# Binder variants against an Ekhidna response regulator receiver domain-containing protein

The target is a response regulator receiver domain-containing protein from Ekhidna, or possibly one domain of it.

Target sequence: MSKEYQYLIIEDDPAFVEILKVIMAKVPEMKLIGISDNTVDAAKRIDMDKPEVLLLDINISGLEGPEVLEISEHKPLTIVISSHPEEVMDNYDVEYVAFIQKPLKNAEQLVNAIHKCINLI

Starting minibinder sequence: PKPGQTPAERMAEIRKKKGVLIEMVIDFYEGMPDKRAQLEAELAEVERKGRPDAPRRAREIRAEMADLPGKFMRYVARVARKFTYKVILAQ

Modelled complex:
């Protein structure tokens, strides 16, 4: 009730976006402020809207997803959700709170990562 | 760069991504009027409501509006830096 935090989804699979939204409804502190299916829009939104939390896919149209964070001035608390193994993140100079390899095993993977982000805000 | 990729293949990829980086700059610039309008609307609401923190909130919103051109120029610089690194790494 007291504090709402803003999050942004960067993901180009509409079906997966709906799954993320259903899971995130379990964390009422988190308000979705946008969904971006490409890196051009994503990079703008991060710096314009300064979300506290970012759900980030590596594979997205334009640049690679983590490259958006290399460019941004604002650095949201980031949960990477990807079909790639976590070692791919070694190719980027970015920090993230959690990595979840697709497919999600259960909703708790994301919920726990979100609570970790909230505790760091 | 990808394993087994030749220098020529790396430069072709860079030329393709040049358009994306240019579009990032244009997209940010084109979004600035909407962001300014959003901030102006927030300022008007803060001043209309007159809550005890309204002077502080108004100063913060005005500072954000004043910084929009600087925010754009810093964004352009970061995009340019990223492109330069891609060209260097392709060598």
């Amino acid at each position: 009730m007291s504090k709402e935090y803003q999050y942004l989804i960067i993901e180009d699979d509409p079906a997966f976006v709906e799954i993320l939204k259903v899971i995130m409804a379990k964390v009422p502190e988190m308000k979705l402020i946008g969904i971006s299916d490409n890196t051009v829009d994503a990079a703008k939104r991060i710096d314009m809207d300064k979300p506290e939390v970012l759900l980030l896919d590596i594979n997205i149209s334009g640049l690679e997803g983590p490259e958006v964070l290399e460019i941004s001035e604002h650095k949201p608390l980031t949960i990477v959700i990807s079909s790639h193994p976590e070692e791919v993140m070694d190719n980027y100079d970015v920090e993230y709170v959690a990595f979840i390899q697709k497919p999600l095993k259960n909703a708790e993977q994301l919920v726990n990562a979100i609570h970790k982000c909230i505790n760091l805000i | 760069p990808k394993p087994g990729q030749t220098p020529a293949e790396r430069m072709a990829e860079i030329r393709k991504k040049k358009g994306v980086l240019i579009e990032m700059v244009i997209d940010f610039y084109e979004g600035m009027p909407d962001k300014r309008a959003q901030l102006e609307a927030e300022l008007a609401e803060v001043e209309r409501k007159g809550r005890p923190d309204a002077p502080r909130r108004a100063r913060e919103i005005r500072a954000e509006m004043a910084d929009l051109p600087g925010k754009f120029m810093r964004y352009v610089a970061r995009v340019a830096r990223k492109f330069t690194y891609k060209v260097i790494l392709a060598q």

Every structure and binding outcome described here is predicted by computation, and none has been measured.

## Glutamate 64 to lysine

The first step reverses the charge of Glu64, which lies on the binder's second helix and grazes target Met48. The prediction is a far worse binder. No reliable complex emerges, and so faint a contact does not explain the loss.

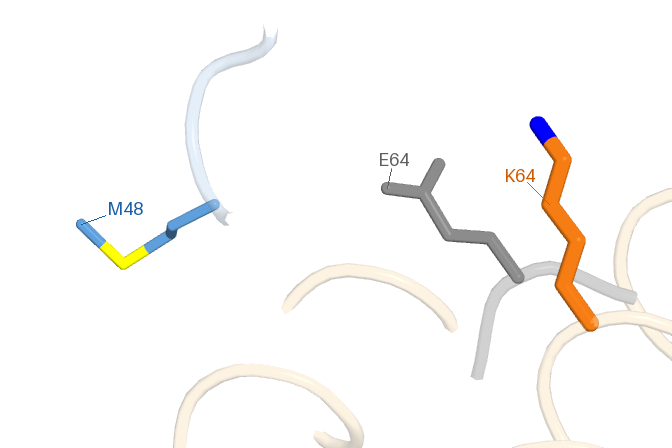
Binder glutamate 64 to lysine beside target Met48, with the old side chain gray, the new one orange and the target blue. Throughout, dashed lines are the polar contacts of just the one model drawn; the description keeps to bonds found in a majority of the models.

## Glutamate 23 to tyrosine and arginine 74 to lysine

Tyrosine replaces binder Glu23, which rests on target Val40 from the first helix, and lysine replaces second-helix Arg74, which forms a salt bridge with target Glu73. In the best design so far, this pair seems highly unfavorable to predicted binding. The binder cannot be placed with confidence, and this step alone cannot apportion the blame.

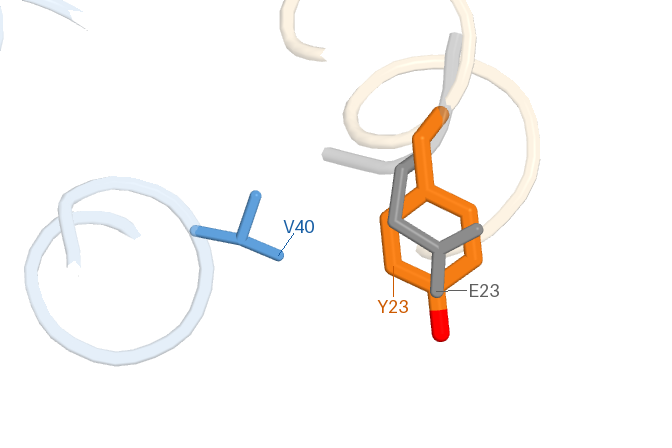
Binder glutamate 23 to tyrosine beside target Val40.

## Aspartate 27 to proline

Proline replaces the binder's first-helix Asp27, which touches target Val40 and pairs with target Lys44, close to the like-charged target Asp41. The variant is predicted to associate far less readily than the best design so far. Its placement is uncertain, plausibly because proline both removes the salt bridge and disrupts the helix.

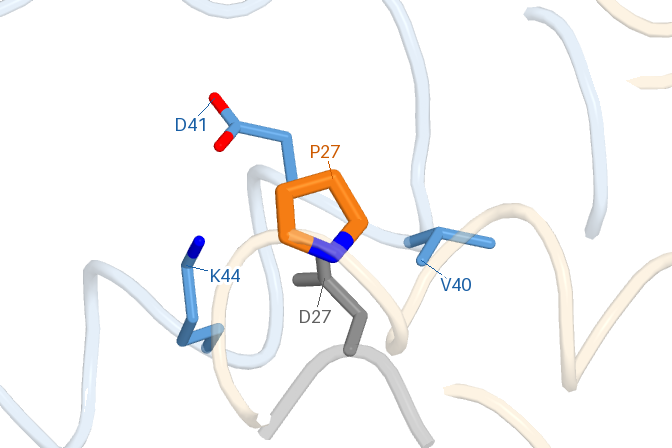
Binder aspartate 27 to proline, overlaid on the earlier pose, with target Val40, Asp41 and Lys44.

## Phenylalanine 28 to isoleucine

On the binder's first helix, Phe28 lies against target Lys44 and Met48. If it becomes isoleucine, the binder is expected to bind much worse. No dependable arrangement is found; the shorter, branched side chain probably cannot cover the surface that the ring does.

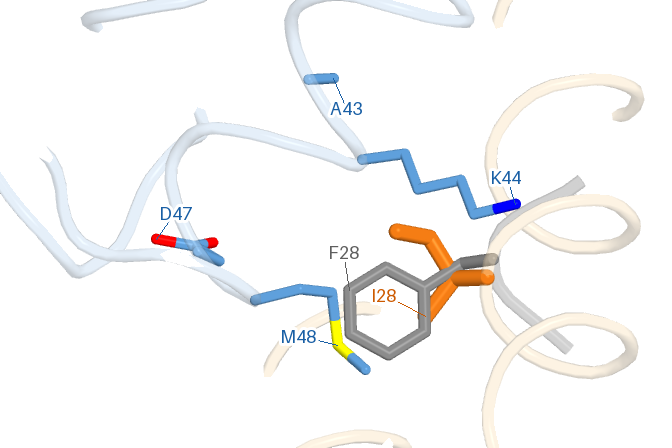
Binder phenylalanine 28 to isoleucine among target Ala43, Lys44, Asp47 and Met48.

## Arginine 74 to methionine and lysine 82 to threonine

Methionine replaces binder Arg74, the partner of target Glu73. Threonine replaces Lys82 on the same helix, which touches target Ile71 and bridges target Glu67 and Glu70. This variant is likely, by prediction, to bind less avidly than the best design so far.

Binder Met74 holds no stable contact, and Thr82 keeps only target Ile71. Packing on target Lys44 also recedes. New contacts elsewhere, including salt bridges to target Glu64 and Glu73, apparently fail to compensate.

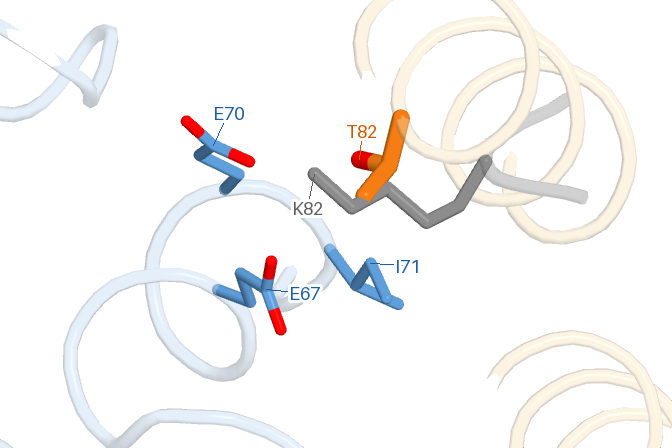
Binder lysine 82 to threonine beside target Glu67, Glu70 and Ile71.

## Lysine 35 to valine

Valine replaces the binder's first-helix Lys35, which lies against target Met48, hydrogen-bonds to its backbone and pairs with target Asp49. The computed result is a much poorer binder. No convincing complex forms, presumably because valine lacks both the reach and the charged amine.

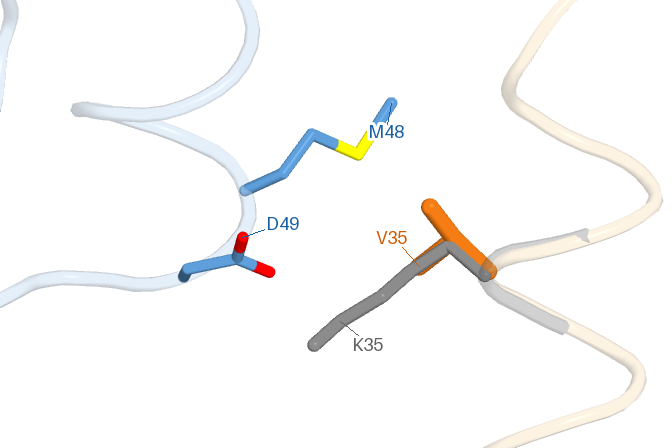
Binder lysine 35 to valine, overlaid on the earlier pose, with target Met48 and Asp49.

## Glutamate 23 to tyrosine

Binder Glu23, the neighbor of target Val40, now becomes tyrosine with no accompanying swap. In the best design so far, this appears strongly unfavorable to modelled binding. The binder again finds no clear position, so tyrosine suffices to account for the earlier paired loss. A bulky ring may fit poorly here.

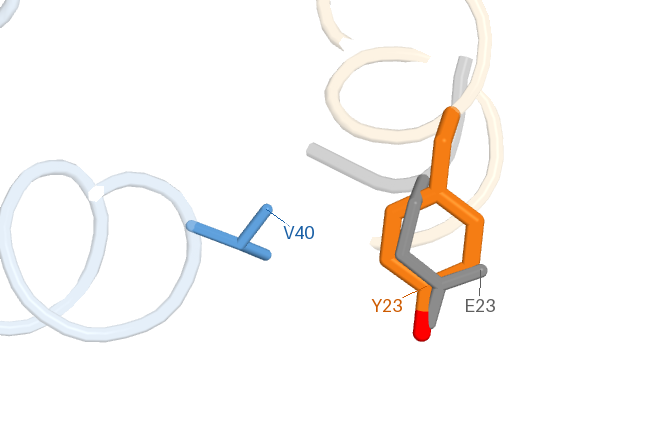
Binder glutamate 23 to tyrosine next to target Val40.

## Lysine 17 to isoleucine and phenylalanine 28 to leucine

On the binder's first helix, isoleucine replaces Lys17, which touches target Leu63, and leucine replaces Phe28, which covers target Lys44 and Met48. The proteins are predicted to associate much less readily. No trustworthy complex remains. Losing the ring is a plausible cause, as before, but neither swap is isolated.

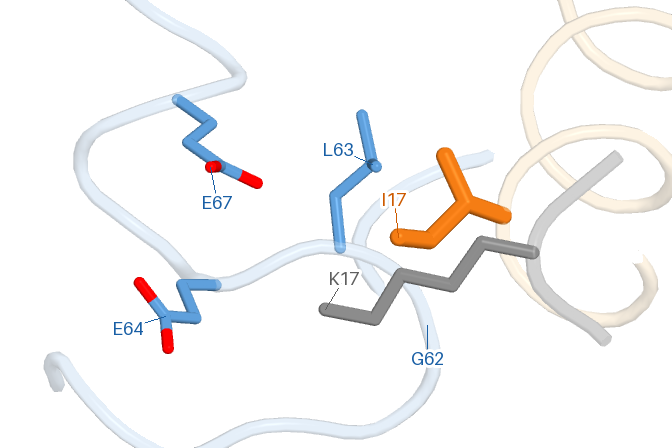
Binder lysine 17 to isoleucine near target Gly62, Leu63, Glu64 and Glu67.

## Lysine 71 to leucine

On the binder's second helix, Lys71 hydrogen-bonds to the backbone of target Asp47 but sits near the positive charge of target Lys50. If it is swapped for leucine, the binder is predicted to bind better, and this becomes the best design so far.

Binder Leu71 rests against target Asp47. Relief of the repulsion, together with nonpolar packing, probably outweighs the lost hydrogen bond.

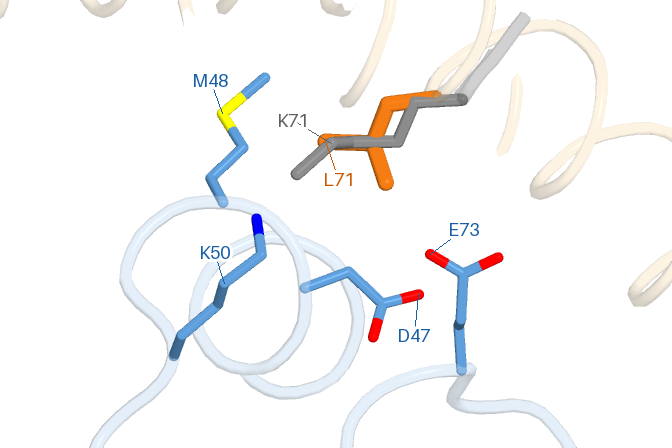
Binder lysine 71 to leucine among target Asp47, Met48, Lys50 and Glu73.

## Glutamate 23 to lysine

With Leu71 carried forward in the binder, lysine replaces Glu23 beside target Val40. The variant is expected to bind about as well as the best design so far, and is not kept. Binder Lys23 makes the same contact, suggesting that a long, flexible side chain matters more here than the sign of its charge.

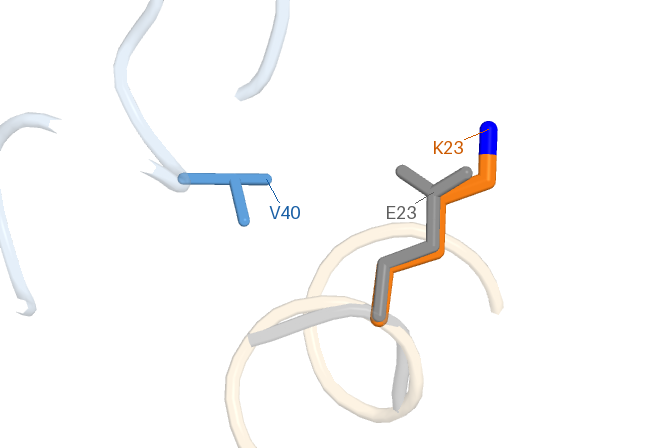
Binder glutamate 23 to lysine beside target Val40.

## Leucine 21 to tyrosine and leucine 71 to aspartate

Tyrosine replaces the binder's first-helix Leu21, which touches target Leu63, and aspartate replaces binder Leu71, which touches target Asp47. Together they give a worse predicted binder.

Binder Tyr21 keeps its partner, but Asp71 makes no lasting contact, and binder Lys17 loses target Leu63 and Glu67. A carboxylate may be unwelcome beside target Asp47, although the tyrosine could also contribute.

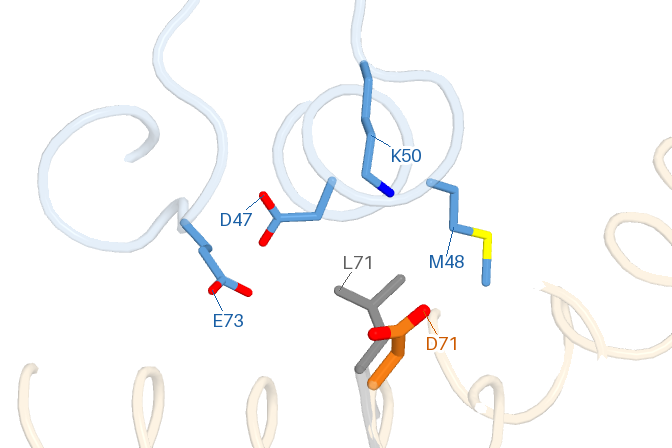
Binder leucine 71 to aspartate among target Asp47, Met48, Lys50 and Glu73.

## Lysine 35 to glycine

Glycine replaces binder Lys35, which engages target Met48 and Asp49. Placed in the best design so far, the swap seems very damaging to predicted binding. As with valine, no secure placement is found, which again points to a need for the lysine's reach and charge. Glycine may also loosen the helix.

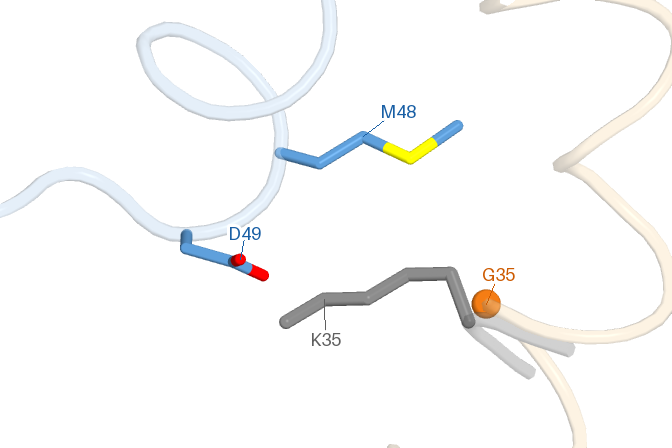
Binder lysine 35 to glycine, overlaid on the earlier pose, with target Met48 and Asp49.

## Valine 79 to glycine

Glycine replaces the binder's second-helix Val79, which only brushes target Ile71. The modelled variant associates far less readily than the best design so far. Its position is unresolved. The slight contact hardly explains this, but glycine might destabilize the binder's own fold.

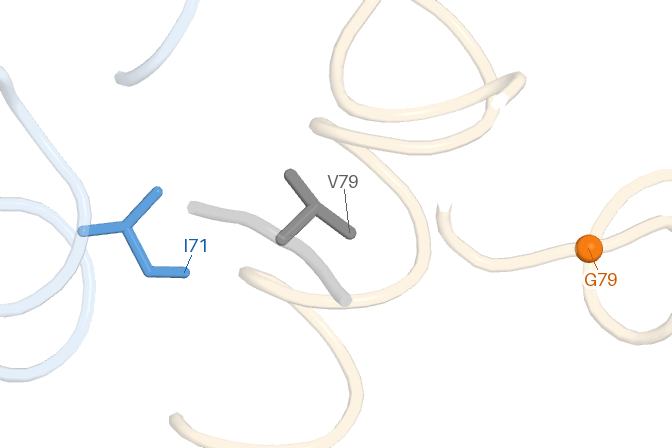
Binder valine 79 to glycine, overlaid on the earlier pose, with target Ile71.

## Glutamate 64 to glycine and leucine 71 to phenylalanine

Binder Glu64 skims target Met48 and Lys50, while binder Leu71 lies on target Asp47. If they become glycine and phenylalanine respectively, binding is expected to be much worse. No credible complex results. A weakened helix, a lost negative charge or an oversized ring could each be responsible.

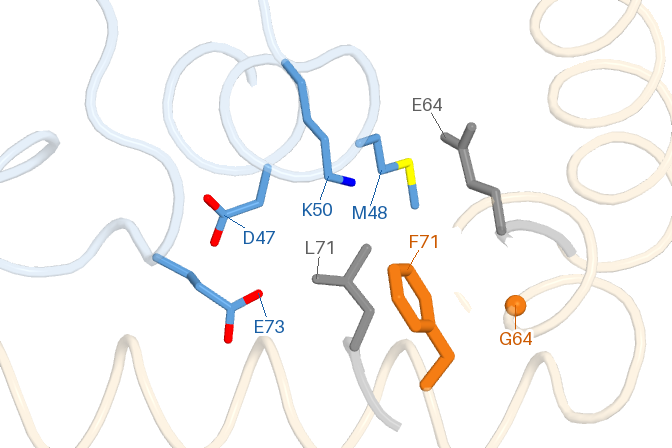
Binder glutamate 64 to glycine and leucine 71 to phenylalanine, overlaid on the earlier pose, with target Asp47, Met48, Lys50 and Glu73.

## Aspartate 27 to asparagine and leucine 71 to glutamine

Asparagine replaces binder Asp27, the salt-bridge partner of target Lys44, and glutamine replaces binder Leu71 on target Asp47. The variant is predicted to bind far less avidly than the best design so far.

The new amides hydrogen-bond to the target backbone at Val40 and Asp47 respectively, and binder Glu64 pairs with target Lys50. However, the salt bridges to target Lys44 and Asp49 disappear. The gains seem not to replace those bridges and the leucine's packing, though each swap's share is unknown.

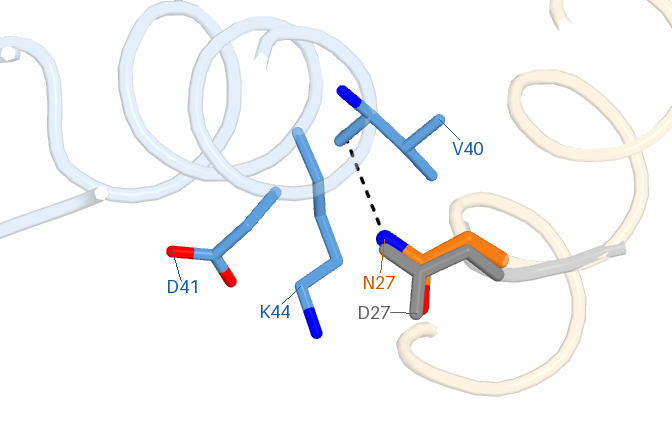
Binder aspartate 27 to asparagine beside target Val40, Asp41 and Lys44.

## Methionine 24 to tyrosine and phenylalanine 28 to lysine

Tyrosine replaces the binder's first-helix Met24, which nestles among target Val40, Leu63 and Ile71. Lysine replaces binder Phe28 over target Lys44 and Met48. The computed outcome is a far weaker binder, with no well-defined position. Tyrosine may crowd the hydrophobic patch, lysine may repel target Lys44, or both.

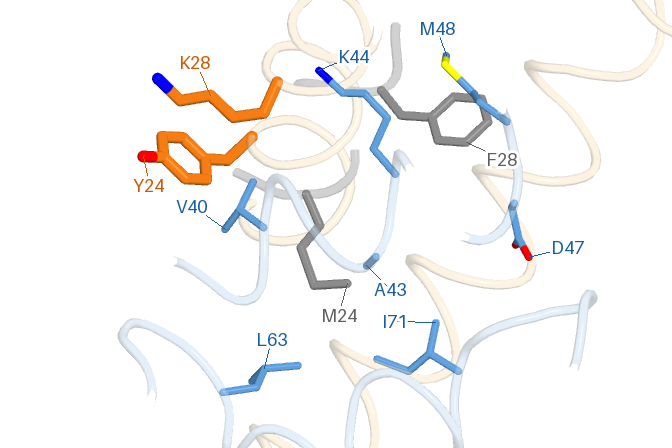
Binder methionine 24 to tyrosine and phenylalanine 28 to lysine, overlaid on the earlier pose, with target residues including Val40, Lys44, Met48, Leu63 and Ile71.

## Aspartate 27 to arginine and lysine 82 to isoleucine

Arginine replaces binder Asp27, which pairs with target Lys44, and isoleucine replaces binder Lys82, which pairs with target Glu67 and Glu70. In the best design so far, these swaps appear unfavorable to predicted binding.

Binder Arg27 still touches target Val40, and binder Ile82 meets target Glu70 and Ile71. Both positions lose their salt bridges, however, and either loss could account for the decline.

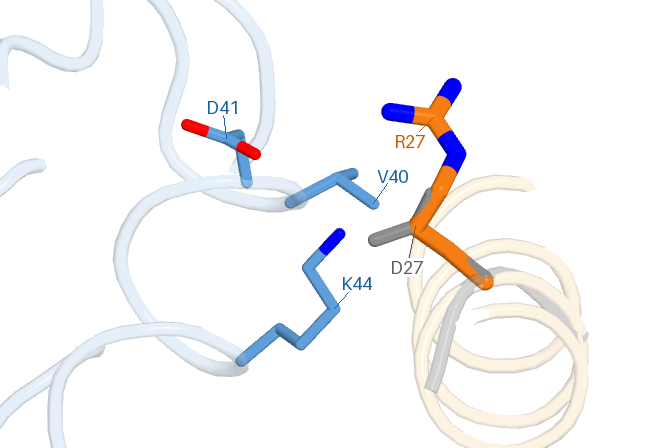
Binder aspartate 27 to arginine beside target Val40, Asp41 and Lys44.

## Lysine 17 to serine and tyrosine 75 to phenylalanine

Serine replaces binder Lys17, which here touches target Leu63 and pairs with target Glu67. Phenylalanine replaces the binder's second-helix Tyr75, which rests on target Ala43. The variant is predicted to associate more readily than the best design so far, and both swaps are carried forward.

Binder Ser17 scarcely reaches target Leu63, but binder Phe75 now meets target Ile71 as well as Ala43, and binder Met24 adds target Thr39 and Ala43. Removing the hydroxyl may let the nonpolar surfaces fit more closely, although neither swap can be credited alone.

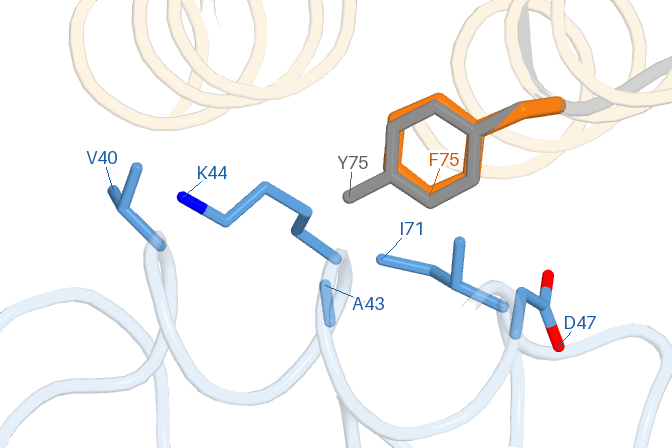
Binder tyrosine 75 to phenylalanine among target Val40, Ala43, Lys44, Asp47 and Ile71.

## Phenylalanine 75 to arginine and arginine 78 to tyrosine

Binder Phe75 covers target Ala43 and Ile71, while binder Arg78, a turn further on, lies along target Ile71, Ser72 and Glu73. If they become arginine and tyrosine respectively, the binder is expected to bind far worse. No reliable complex is obtained. Burying a charge on the nonpolar patch is a plausible cause, as is losing the arginine beside target Glu73.

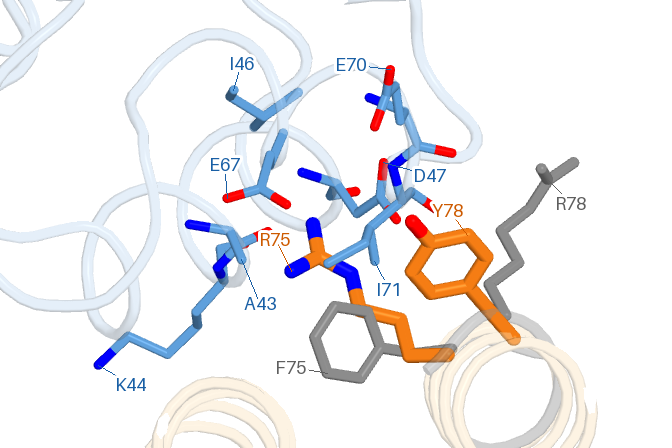
Binder phenylalanine 75 to arginine and arginine 78 to tyrosine, overlaid on the earlier pose, with target residues including Ala43, Asp47 and Ile71.

## What the predictions favor

The best design overall combines lysine 17 to serine, lysine 71 to leucine and tyrosine 75 to phenylalanine. It is predicted to bind far better than the start, with a confidently modelled interface.

Final sequence: PKPGQTPAERMAEIRKSKGVLIEMVIDFYEGMPDKRAQLEAELAEVERKGRPDAPRRAREIRAEMADLPGLFMRFVARVARKFTYKVILAQ

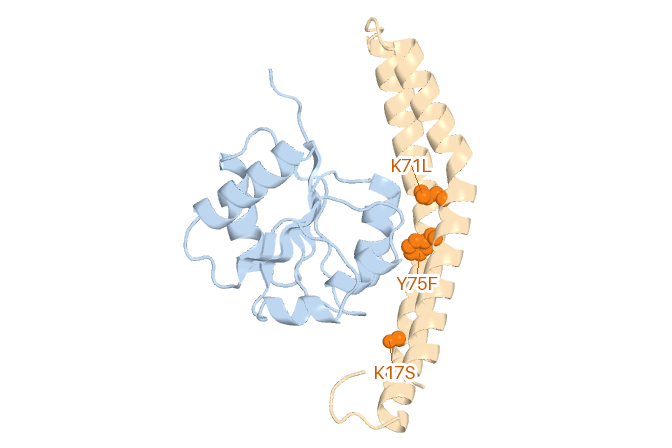
The final complex, with the target pale blue, the binder pale orange and side chains that differ from the start as orange spheres.

The predictions favor a nonpolar center, with binder Val20, Met24, Phe28 and Phe75 covering the target surface around Val40, Ala43, Met48, Leu63 and Ile71. Binder position 28 appears to need its ring. At binder position 71, near target Lys50, leucine is preferred to lysine. Binder position 23 accepts a flexible side chain of either charge, and position 17 can be small, at least alongside Phe75.

Around this center, the predictions favor complementary charges: binder Asp27 for target Lys44, binder Lys35 for target Asp49, and binder Arg74, Lys82 and Lys86 for the target's acidic Glu67, Glu70 and Glu73, with binder Arg78 lying along target residues 71 to 73. Among these, the evidence is clearest for Lys35, since the others change only in pairs, to proline or not at all.

In the binder, the predictions argue against shortening Lys35, placing tyrosine at position 23, or introducing proline or glycine at the helical positions tested. They also favor keeping binder Glu64 and Val79, whose sensitivity shows that a residue with little target contact is not necessarily free to change.